# Editing a minibinder against the UPF0102 protein COW57_00885

The target is the UPF0102 protein COW57_00885 from Candidatus Roizmanbacteria; the sequence used here may be just one domain of it.

Target sequence: MSLQSVGHRGEQLAQHYLTSLGFSIKECNYRTKLGEMDIIALKGGKLYFCEVKTRIGDLHGKPYEAVTYRKLQHIRRVAQAYLLQNSIKNSKLSLQVISIELLPSVGVKKIKMYEVI

The binder is a 74-residue miniprotein, which starts as: MIDLEKLKNASKDYAIFLLWAYVPKIEGDESKPELKEEIESYADEMVEIIEKGGSDEEFYAVLDKTVDLIKEYQ

Backbone model:
């Protein structure tokens, strides 16, 4: 499976994961001049801005790459752009990372959502 | 709440997905803090069985234990 195909599958799995948890998907692959966001979702009046990280295999348990400070600042800017574009005021926000581990045969080993802020 | 019949009849891959999707639904329930850890442990065991080429019987035995655990909770 190609890296492009793995990333696409990861994003599809993330969307299914979120909808199974009662989220409403508002945007996928949201792009602005200030940055990108993989998924924007809504649950309980709160907006969730989600980055999807997908990995295949177990290379001796290598740790997942943490979201950098610079990435977090881009996510915040994209979130503010979304709020402005949609005239949303006083919304509670959450920045999430959805981490997906796949088996070499393209099966799900683990999927978990981590709150960054 | 998870659909236990759907879980029991899922493909191996989908069953593991469903369990990980279930964990956040119970994460805030302080009455059963061990339940999350037990489900996660069973999911890890199921993956290990697949990775080492274990039988369907081994896999579904663990899944059945997981279903029974969830049934007592729900």
């Amino acid at each position: 499976m190609s890296l492009q195909s793995v990333g696409h599958r990861g994003e599809q799995l993330a969307q299914h994961y979120l909808t199974s948890l009662g989220f409403s998907i508002k945007e996928c692959n949201y792009r602005t001049k200030l940055g990108e966001m993989d998924i924007i979702a809504l649950k309980g009046g709160k907006l969730y801005f989600c980055e999807v990280k997908t990995r295949i295999g177990d290379l001796h348990g290598k740790p997942y790459e943490a979201v950098t400070y610079r990435k977090l600042q881009h996510i915040r800017r994209v979130a503010q752009a979304y709020l402005l574009q949609n005239s949303i005021k006083n919304s509670k926000l959450s920045l999430q990372v959805i981490s997906i581990e796949l088996l070499p045969s393209v099966g799900v080993k683990k999927i978990k959502m981590y709150e960054v802020i | 709440m998870i659909d236990l019949e759907k879980l029991k009849n899922a493909s191996k891959d989908y069953a593991i997905f469903l369990l990980w999707a279930y964990v956040p639904k119970i994460e805030g329930d302080e009455s059963k803090p061990e339940l999350k850890e037990e489900i996660e442990s069973y999911a890890d065991e199921m993956v290990e069985i697949i990775e080492k080429g274990g039988s369907d019987e081994e896999f579904y035995a663990v899944l059945d234990k997981t279903v029974d655990l969830i049934k007592e909770y729900q």

The site on the target combines a helix face (Leu13, His16, Tyr17, Ser20, Leu21), a lysine-rich strand (Lys109 to Met113) and loop residues (Leu103, Gly107, Val108). The binder meets it with its second and third helices.

All structures and binding effects here come from computed models of the complex, not from measurements. Each mutant is built from, and compared with, the best design so far, called the baseline. Edits always refer to binder residues.

## 1. D13E+F17Q+V47L

With D13E+F17Q+V47L, predicted affinity decreases sharply. In the baseline's second helix, Asp13 forms a salt bridge with target Arg9 and a hydrogen bond to the backbone of target Val108, while Phe17 nestles among target Leu13, His16, Tyr17, Val108 and Ile111. In the third helix, Val47 rests against target Lys109.

The mutant cannot be placed reliably on the target, so its contacts are unknown. Putting polar glutamine into a largely nonpolar patch is a plausible cause, but the three edits cannot be separated.

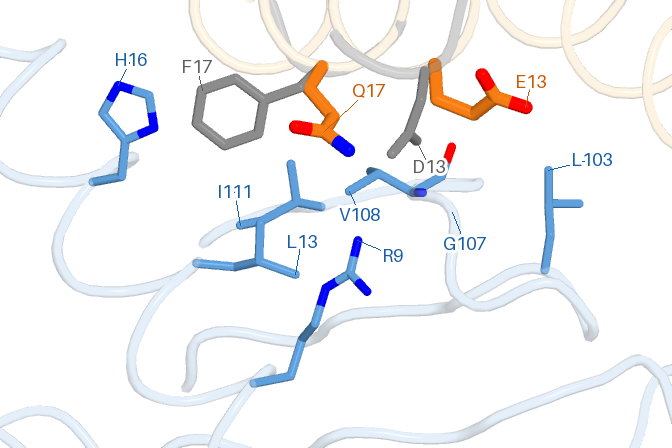
F17Q and D13E laid onto the baseline pose near target Arg9, Leu13, His16 and Val108, with old side chains gray, new ones orange and target residues blue. Throughout, dashed lines are the polar contacts of just the one model drawn; the description keeps to bonds found in a majority of the models.

## 2. W20H

W20H brings a large decrease in predicted affinity. Binder Trp20, in the second helix, lies against target Lys110 and Ile111 and hydrogen-bonds to the backbone of target Lys109. Histidine keeps these same partners, so the contacts alone do not explain the loss. Its smaller, more polar ring may simply cover the strand less well in this setting.

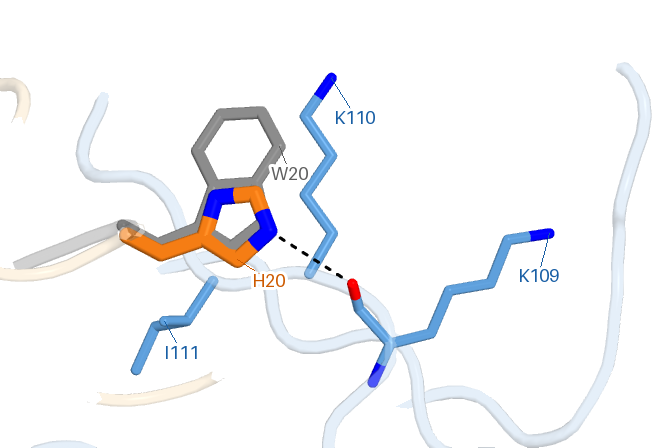
W20H beside target Lys109, Lys110 and Ile111.

## 3. D44E

Predicted affinity increases with D44E. Binder Asp44, in the third helix, has no lasting contact with the target, whereas the longer glutamate just reaches target Lys110. Elsewhere, binder Glu51 gains a salt bridge with target Lys109. Extending a negative charge toward a lysine-rich strand probably helps, although the direct contact is faint. D44E joins the baseline.

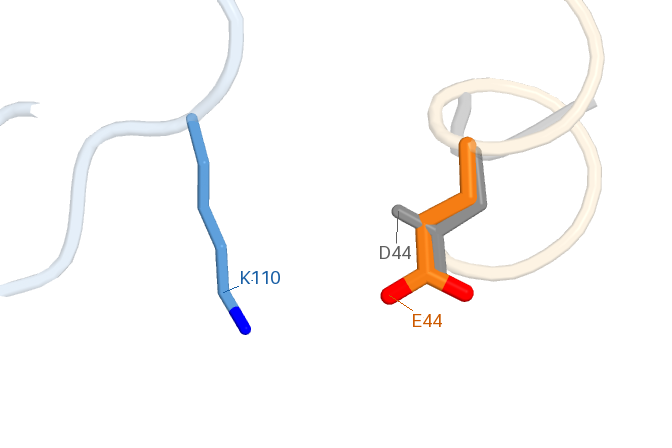
D44E and target Lys110.

## 4. W20N

The edit W20N decreases predicted affinity. In the current baseline, binder Trp20 spans target Lys110, Ile111 and Lys112 and hydrogen-bonds to the Lys109 backbone. Asparagine reaches only target Ile111, touching it and bonding to its backbone. Binder Glu40 also loses its salt bridge with target Lys112. The replacement hydrogen bond apparently does not make up for the lost coverage and charge pairing.

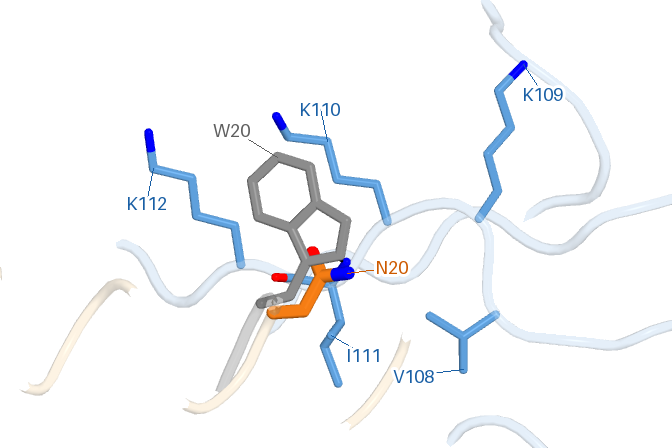
W20N along the target stretch from Val108 to Lys112.

## 5. I16T

For I16T, predicted affinity decreases steeply. Binder Ile16, in the second helix, makes a nonpolar contact with target Val108; threonine exchanges this for a hydrogen bond to that residue's backbone. A polar group must shed water to bond at an interface, so such a trade can be unfavorable. Still, this small change in contacts only partly accounts for so large an effect.

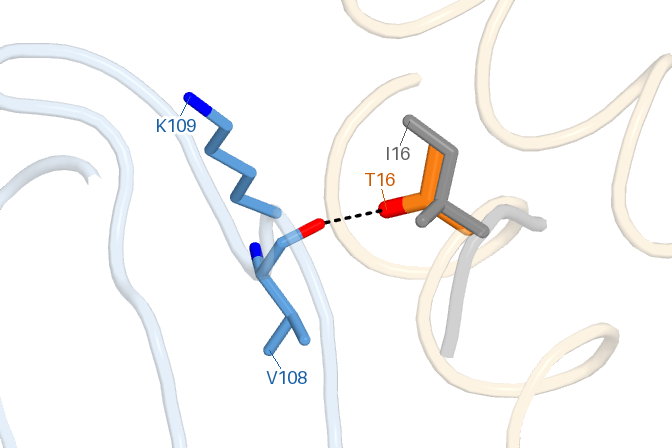
I16T next to target Val108 and Lys109.

## 6. P24K

P24K increases predicted affinity. Binder Pro24, in the second helix, touches only target Leu21. Lysine lies across target Tyr17, Leu21 and Met113 and hydrogen-bonds to the Met113 backbone. Its long hydrocarbon stem and polar tip seem well matched to this spot, and removing a proline may also ease the helix.

Binder Glu44 now forms a salt bridge with target Lys110. Meanwhile, binder Phe17 loses touch with target Ile111, and binder Lys25 loses its hydrogen bond to the backbone of target Ser20. P24K is carried forward alongside D44E.

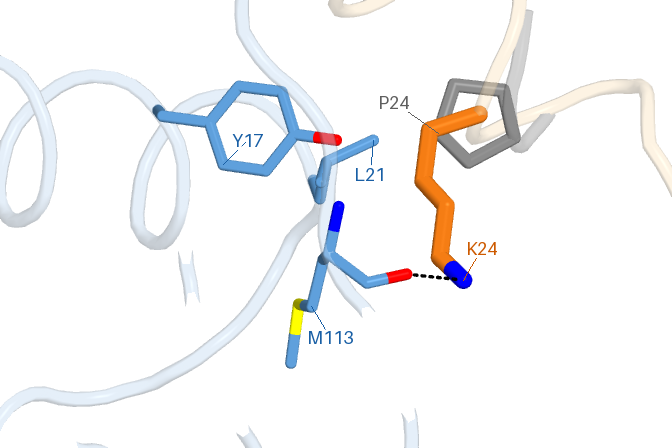
P24K with target Tyr17, Leu21 and Met113.

## 7. F17Y

A large decrease in predicted affinity follows F17Y. Binder Phe17 sits against target Leu13, His16, Tyr17 and Val108. Tyrosine retains the side-by-side contacts with target Tyr17 and Val108 but loses those with Leu13 and His16, and instead hydrogen-bonds to the backbone of target His16 and Tyr17. The added hydroxyl probably displaces the ring from a snug nonpolar seat.

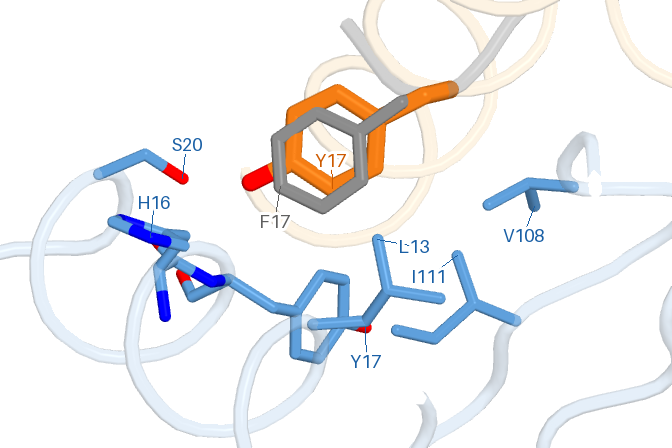
F17Y among target Leu13, His16, Tyr17 and Val108.

## 8. A21S+K24V+E51W

Under A21S+K24V+E51W, predicted affinity decreases greatly. In the baseline, binder Ala21 touches target Tyr17, binder Lys24 reaches across to target Met113, and binder Glu51 contacts target Leu103 and pairs with Lys109.

No dependable binding arrangement emerges for the mutant. Valine lacks the length and hydrogen-bonding tip of lysine, serine adds polarity beside an aromatic ring, and tryptophan replaces a charge with bulk. Any of these could contribute.

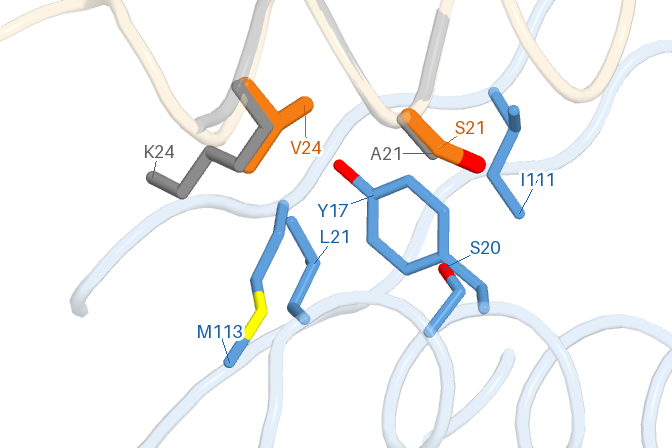
K24V and A21S overlaid on the baseline pose near target Tyr17, Ser20, Leu21 and Met113.

## 9. K8R

K8R leaves predicted affinity about the same. Binder position 8 lies in the first helix, and neither lysine nor arginine there makes steady contact with the target. A swap that preserves charge away from the interface has little to act on, and the baseline keeps Lys8.

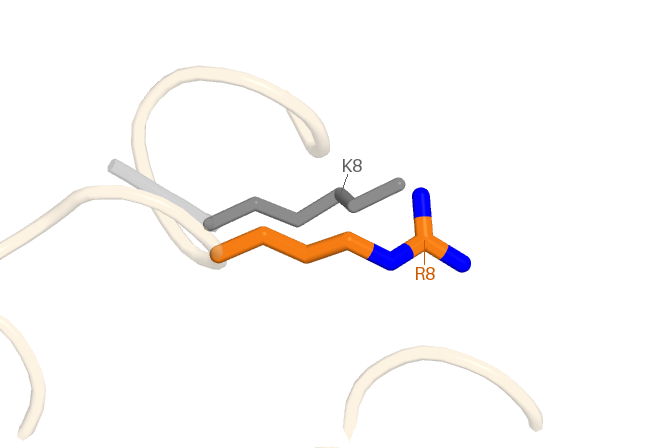
K8R, with no target residue close enough to be drawn.

## 10. W20H

Made on the baseline carrying D44E and P24K, W20H decreases predicted affinity. Histidine preserves tryptophan's hydrogen bond to the backbone of target Lys109 and its contacts with target Lys110 and Ile111, but no longer reaches Lys112. The salt bridge from binder Glu44 to target Lys110 also disappears. As in mutant 2, the smaller ring may cover the strand less well, though the penalty is milder here.

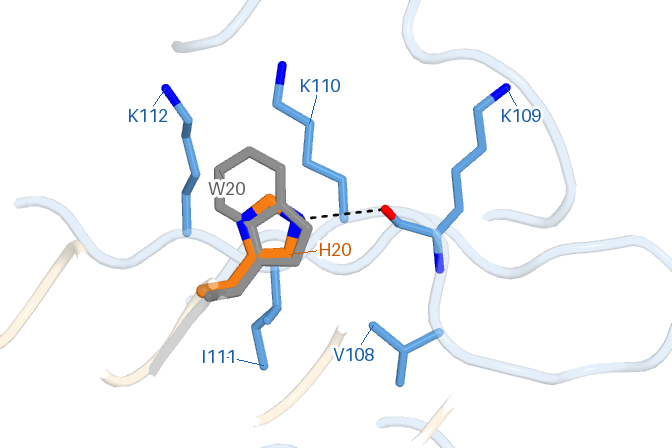
W20H against target Lys109, Lys110, Ile111 and Lys112.

## 11. I16K+F17H+K25R

The combination I16K+F17H+K25R decreases predicted affinity by a wide margin. Beforehand, binder Ile16 grazes target Val108 and Lys109, binder Phe17 occupies its nonpolar patch, and binder Lys25 leans on target Leu21.

The model finds no trustworthy position for this mutant. Making positions 16 and 17 polar echoes mutants 5 and 7, and a new lysine could be repelled by target Lys109, but no single edit can be blamed.

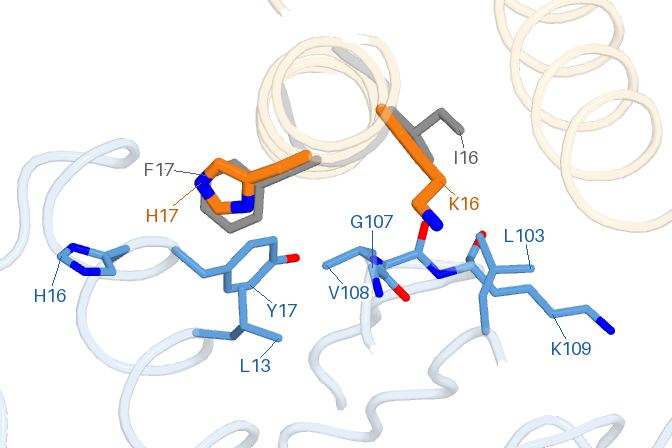
F17H and I16K superimposed on the baseline pose near target Leu13, His16, Tyr17, Val108 and Lys109.

## 12. D13Y+I50K+E51I

Predicted affinity decreases markedly for D13Y+I50K+E51I. All three binder positions face the target's loop: Asp13 touches target Gly107, while Ile50 and Glu51 meet target Leu103. Binder Glu51 also pairs with target Lys109.

Where the mutant would sit is unresolved. Together, the edits remove two negative charges and add a positive one near a lysine-rich strand, which may be unfavorable. Crowding by the tyrosine is another possibility.

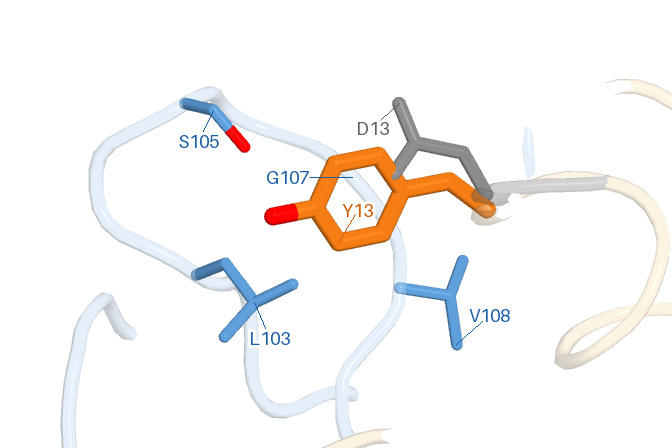
D13Y placed on the baseline pose near target Leu103, Ser105, Gly107 and Val108.

## 13. Y14E+W20H+A21V

With Y14E+W20H+A21V, predicted affinity increases. All three edits are in the binder's second helix. Tyr14 has no steady partner, while Glu14 brushes target His16. Ala21 touches only target Tyr17, while Val21 extends to target Ser20 and Leu21 as well. His20 keeps just the contact with target Lys110, giving up tryptophan's backbone hydrogen bond and wider reach.

Since W20H alone was unfavorable twice, fuller coverage of the target helix by valine, the new glutamate, or both may be responsible. All three edits enter the baseline.

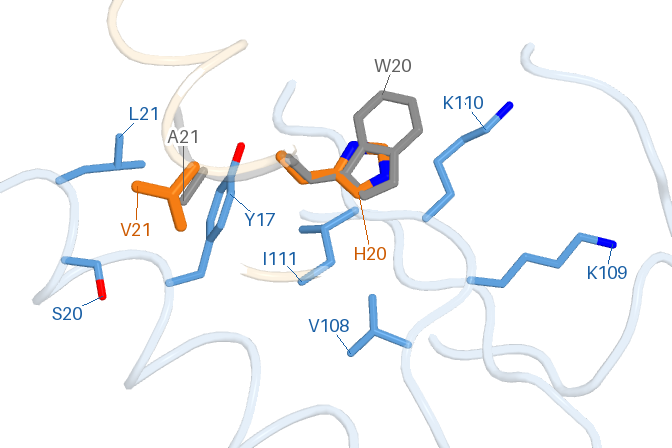
W20H and A21V with target Tyr17, Ser20, Leu21 and Lys110.

## 14. H20W

The reversal H20W produces essentially no change in predicted affinity. Where binder His20 touches only target Lys110, tryptophan again spans target Lys110 to Lys112 and bonds to the Lys109 backbone. Binder Ile16, however, loses contact with target Val108.

This suggests that the gain in mutant 13 comes from Y14E, A21V or the pair, and that with them present the large ring matters less. His20 stays in the baseline.

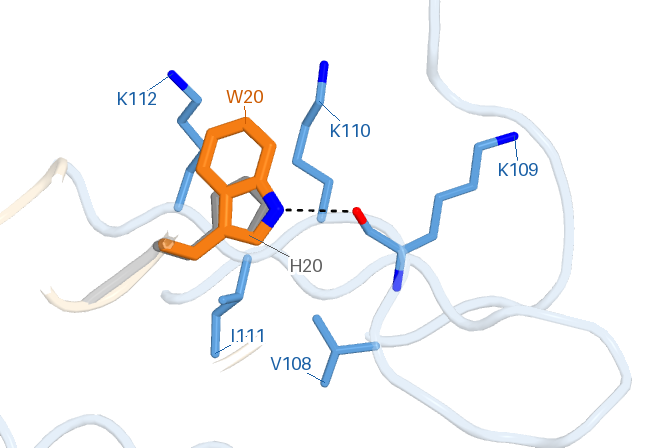
H20W beside the target stretch from Val108 to Lys112.

## 15. F17M

Predicted affinity holds roughly steady with F17M. Methionine touches the same target residues as binder Phe17 does in this baseline: Leu13, His16, Tyr17, Val108 and Ile111. Binder Glu14 also gains a hydrogen bond to target His16. Set beside F17Y, this implies that the patch needs a sizable nonpolar side chain, which need not be aromatic. The baseline retains Phe17.

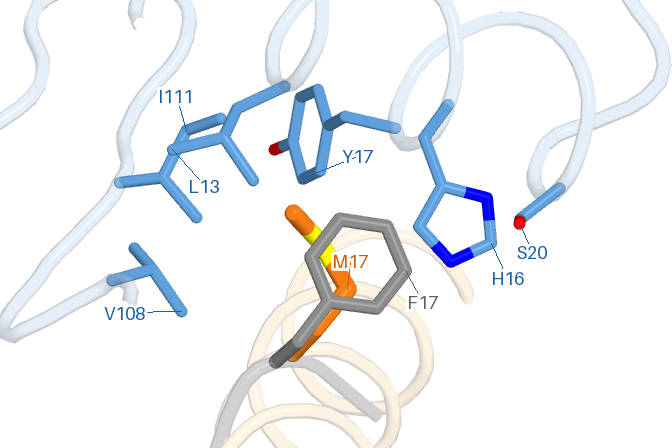
F17M among target Leu13, His16, Tyr17, Val108 and Ile111.

## 16. E51P

After E51P, predicted affinity is about unchanged. Proline gives up the glutamate's contact with target Leu103 and its salt bridge with target Lys109, and binder Ile50 also comes away from Leu103. This edge of the interface therefore seems to contribute little here, which cautions against crediting that salt bridge for the gain in mutant 3. The edit is not kept.

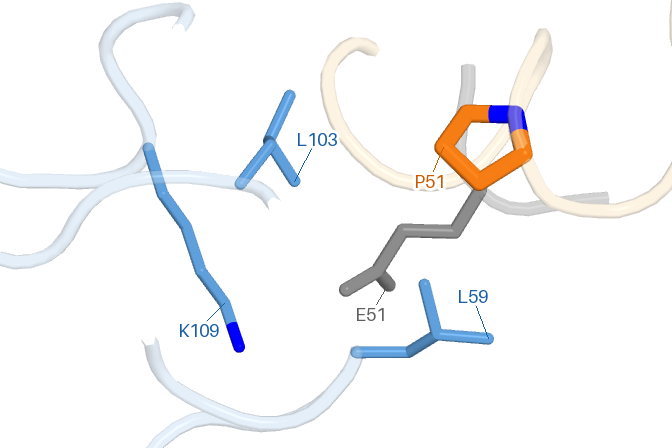
E51P near target Leu59, Leu103 and Lys109.

## The final design

The best design overall is mutant 13, which carries Y14E+W20H+A21V+P24K+D44E relative to the start. Its predicted affinity is far higher than the starting design's, and its interface is modelled with confidence.

Final sequence: MIDLEKLKNASKDEAIFLLHVYVKKIEGDESKPELKEEIESYAEEMVEIIEKGGSDEEFYAVLDKTVDLIKEYQ

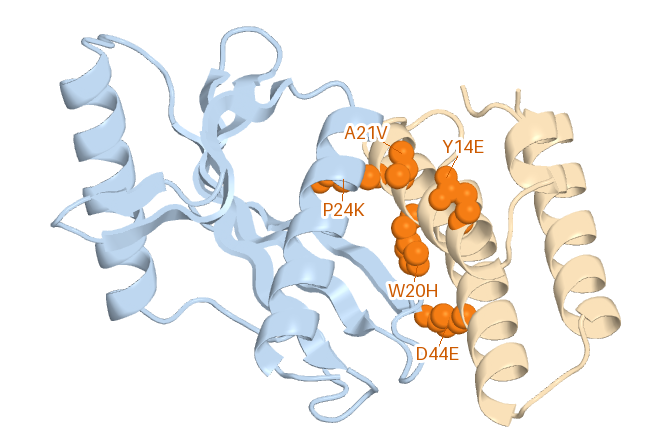
The whole final complex, with the target pale blue, the binder pale orange and side chains that differ from the start as orange spheres.

## What this target wants from a binder

The predictions favor an interface carried by the binder's second helix. Position 17 calls for a sizable nonpolar side chain, phenylalanine or methionine, between the target's helix and its Val108 and Ile111. Isoleucine is preferred to threonine at 16, and lysine at 24 reaches usefully to target Tyr17, Leu21 and Met113. Val21 and Glu14 are favored together, though their separate shares are unknown. With that pair present, position 20 accepts histidine or tryptophan; without it, tryptophan is preferred.

On the third helix, the models favor acidic side chains facing the target's lysines: Glu40 pairs with target Lys112, and glutamate outperforms aspartate at 44. Position 51 appears tolerant, as does position 8 to a conservative swap.

The main thing to avoid is exchanging nonpolar contact for polar groups at binder positions 16 and 17. At both, mutants that gain backbone hydrogen bonds still lose much of their predicted affinity.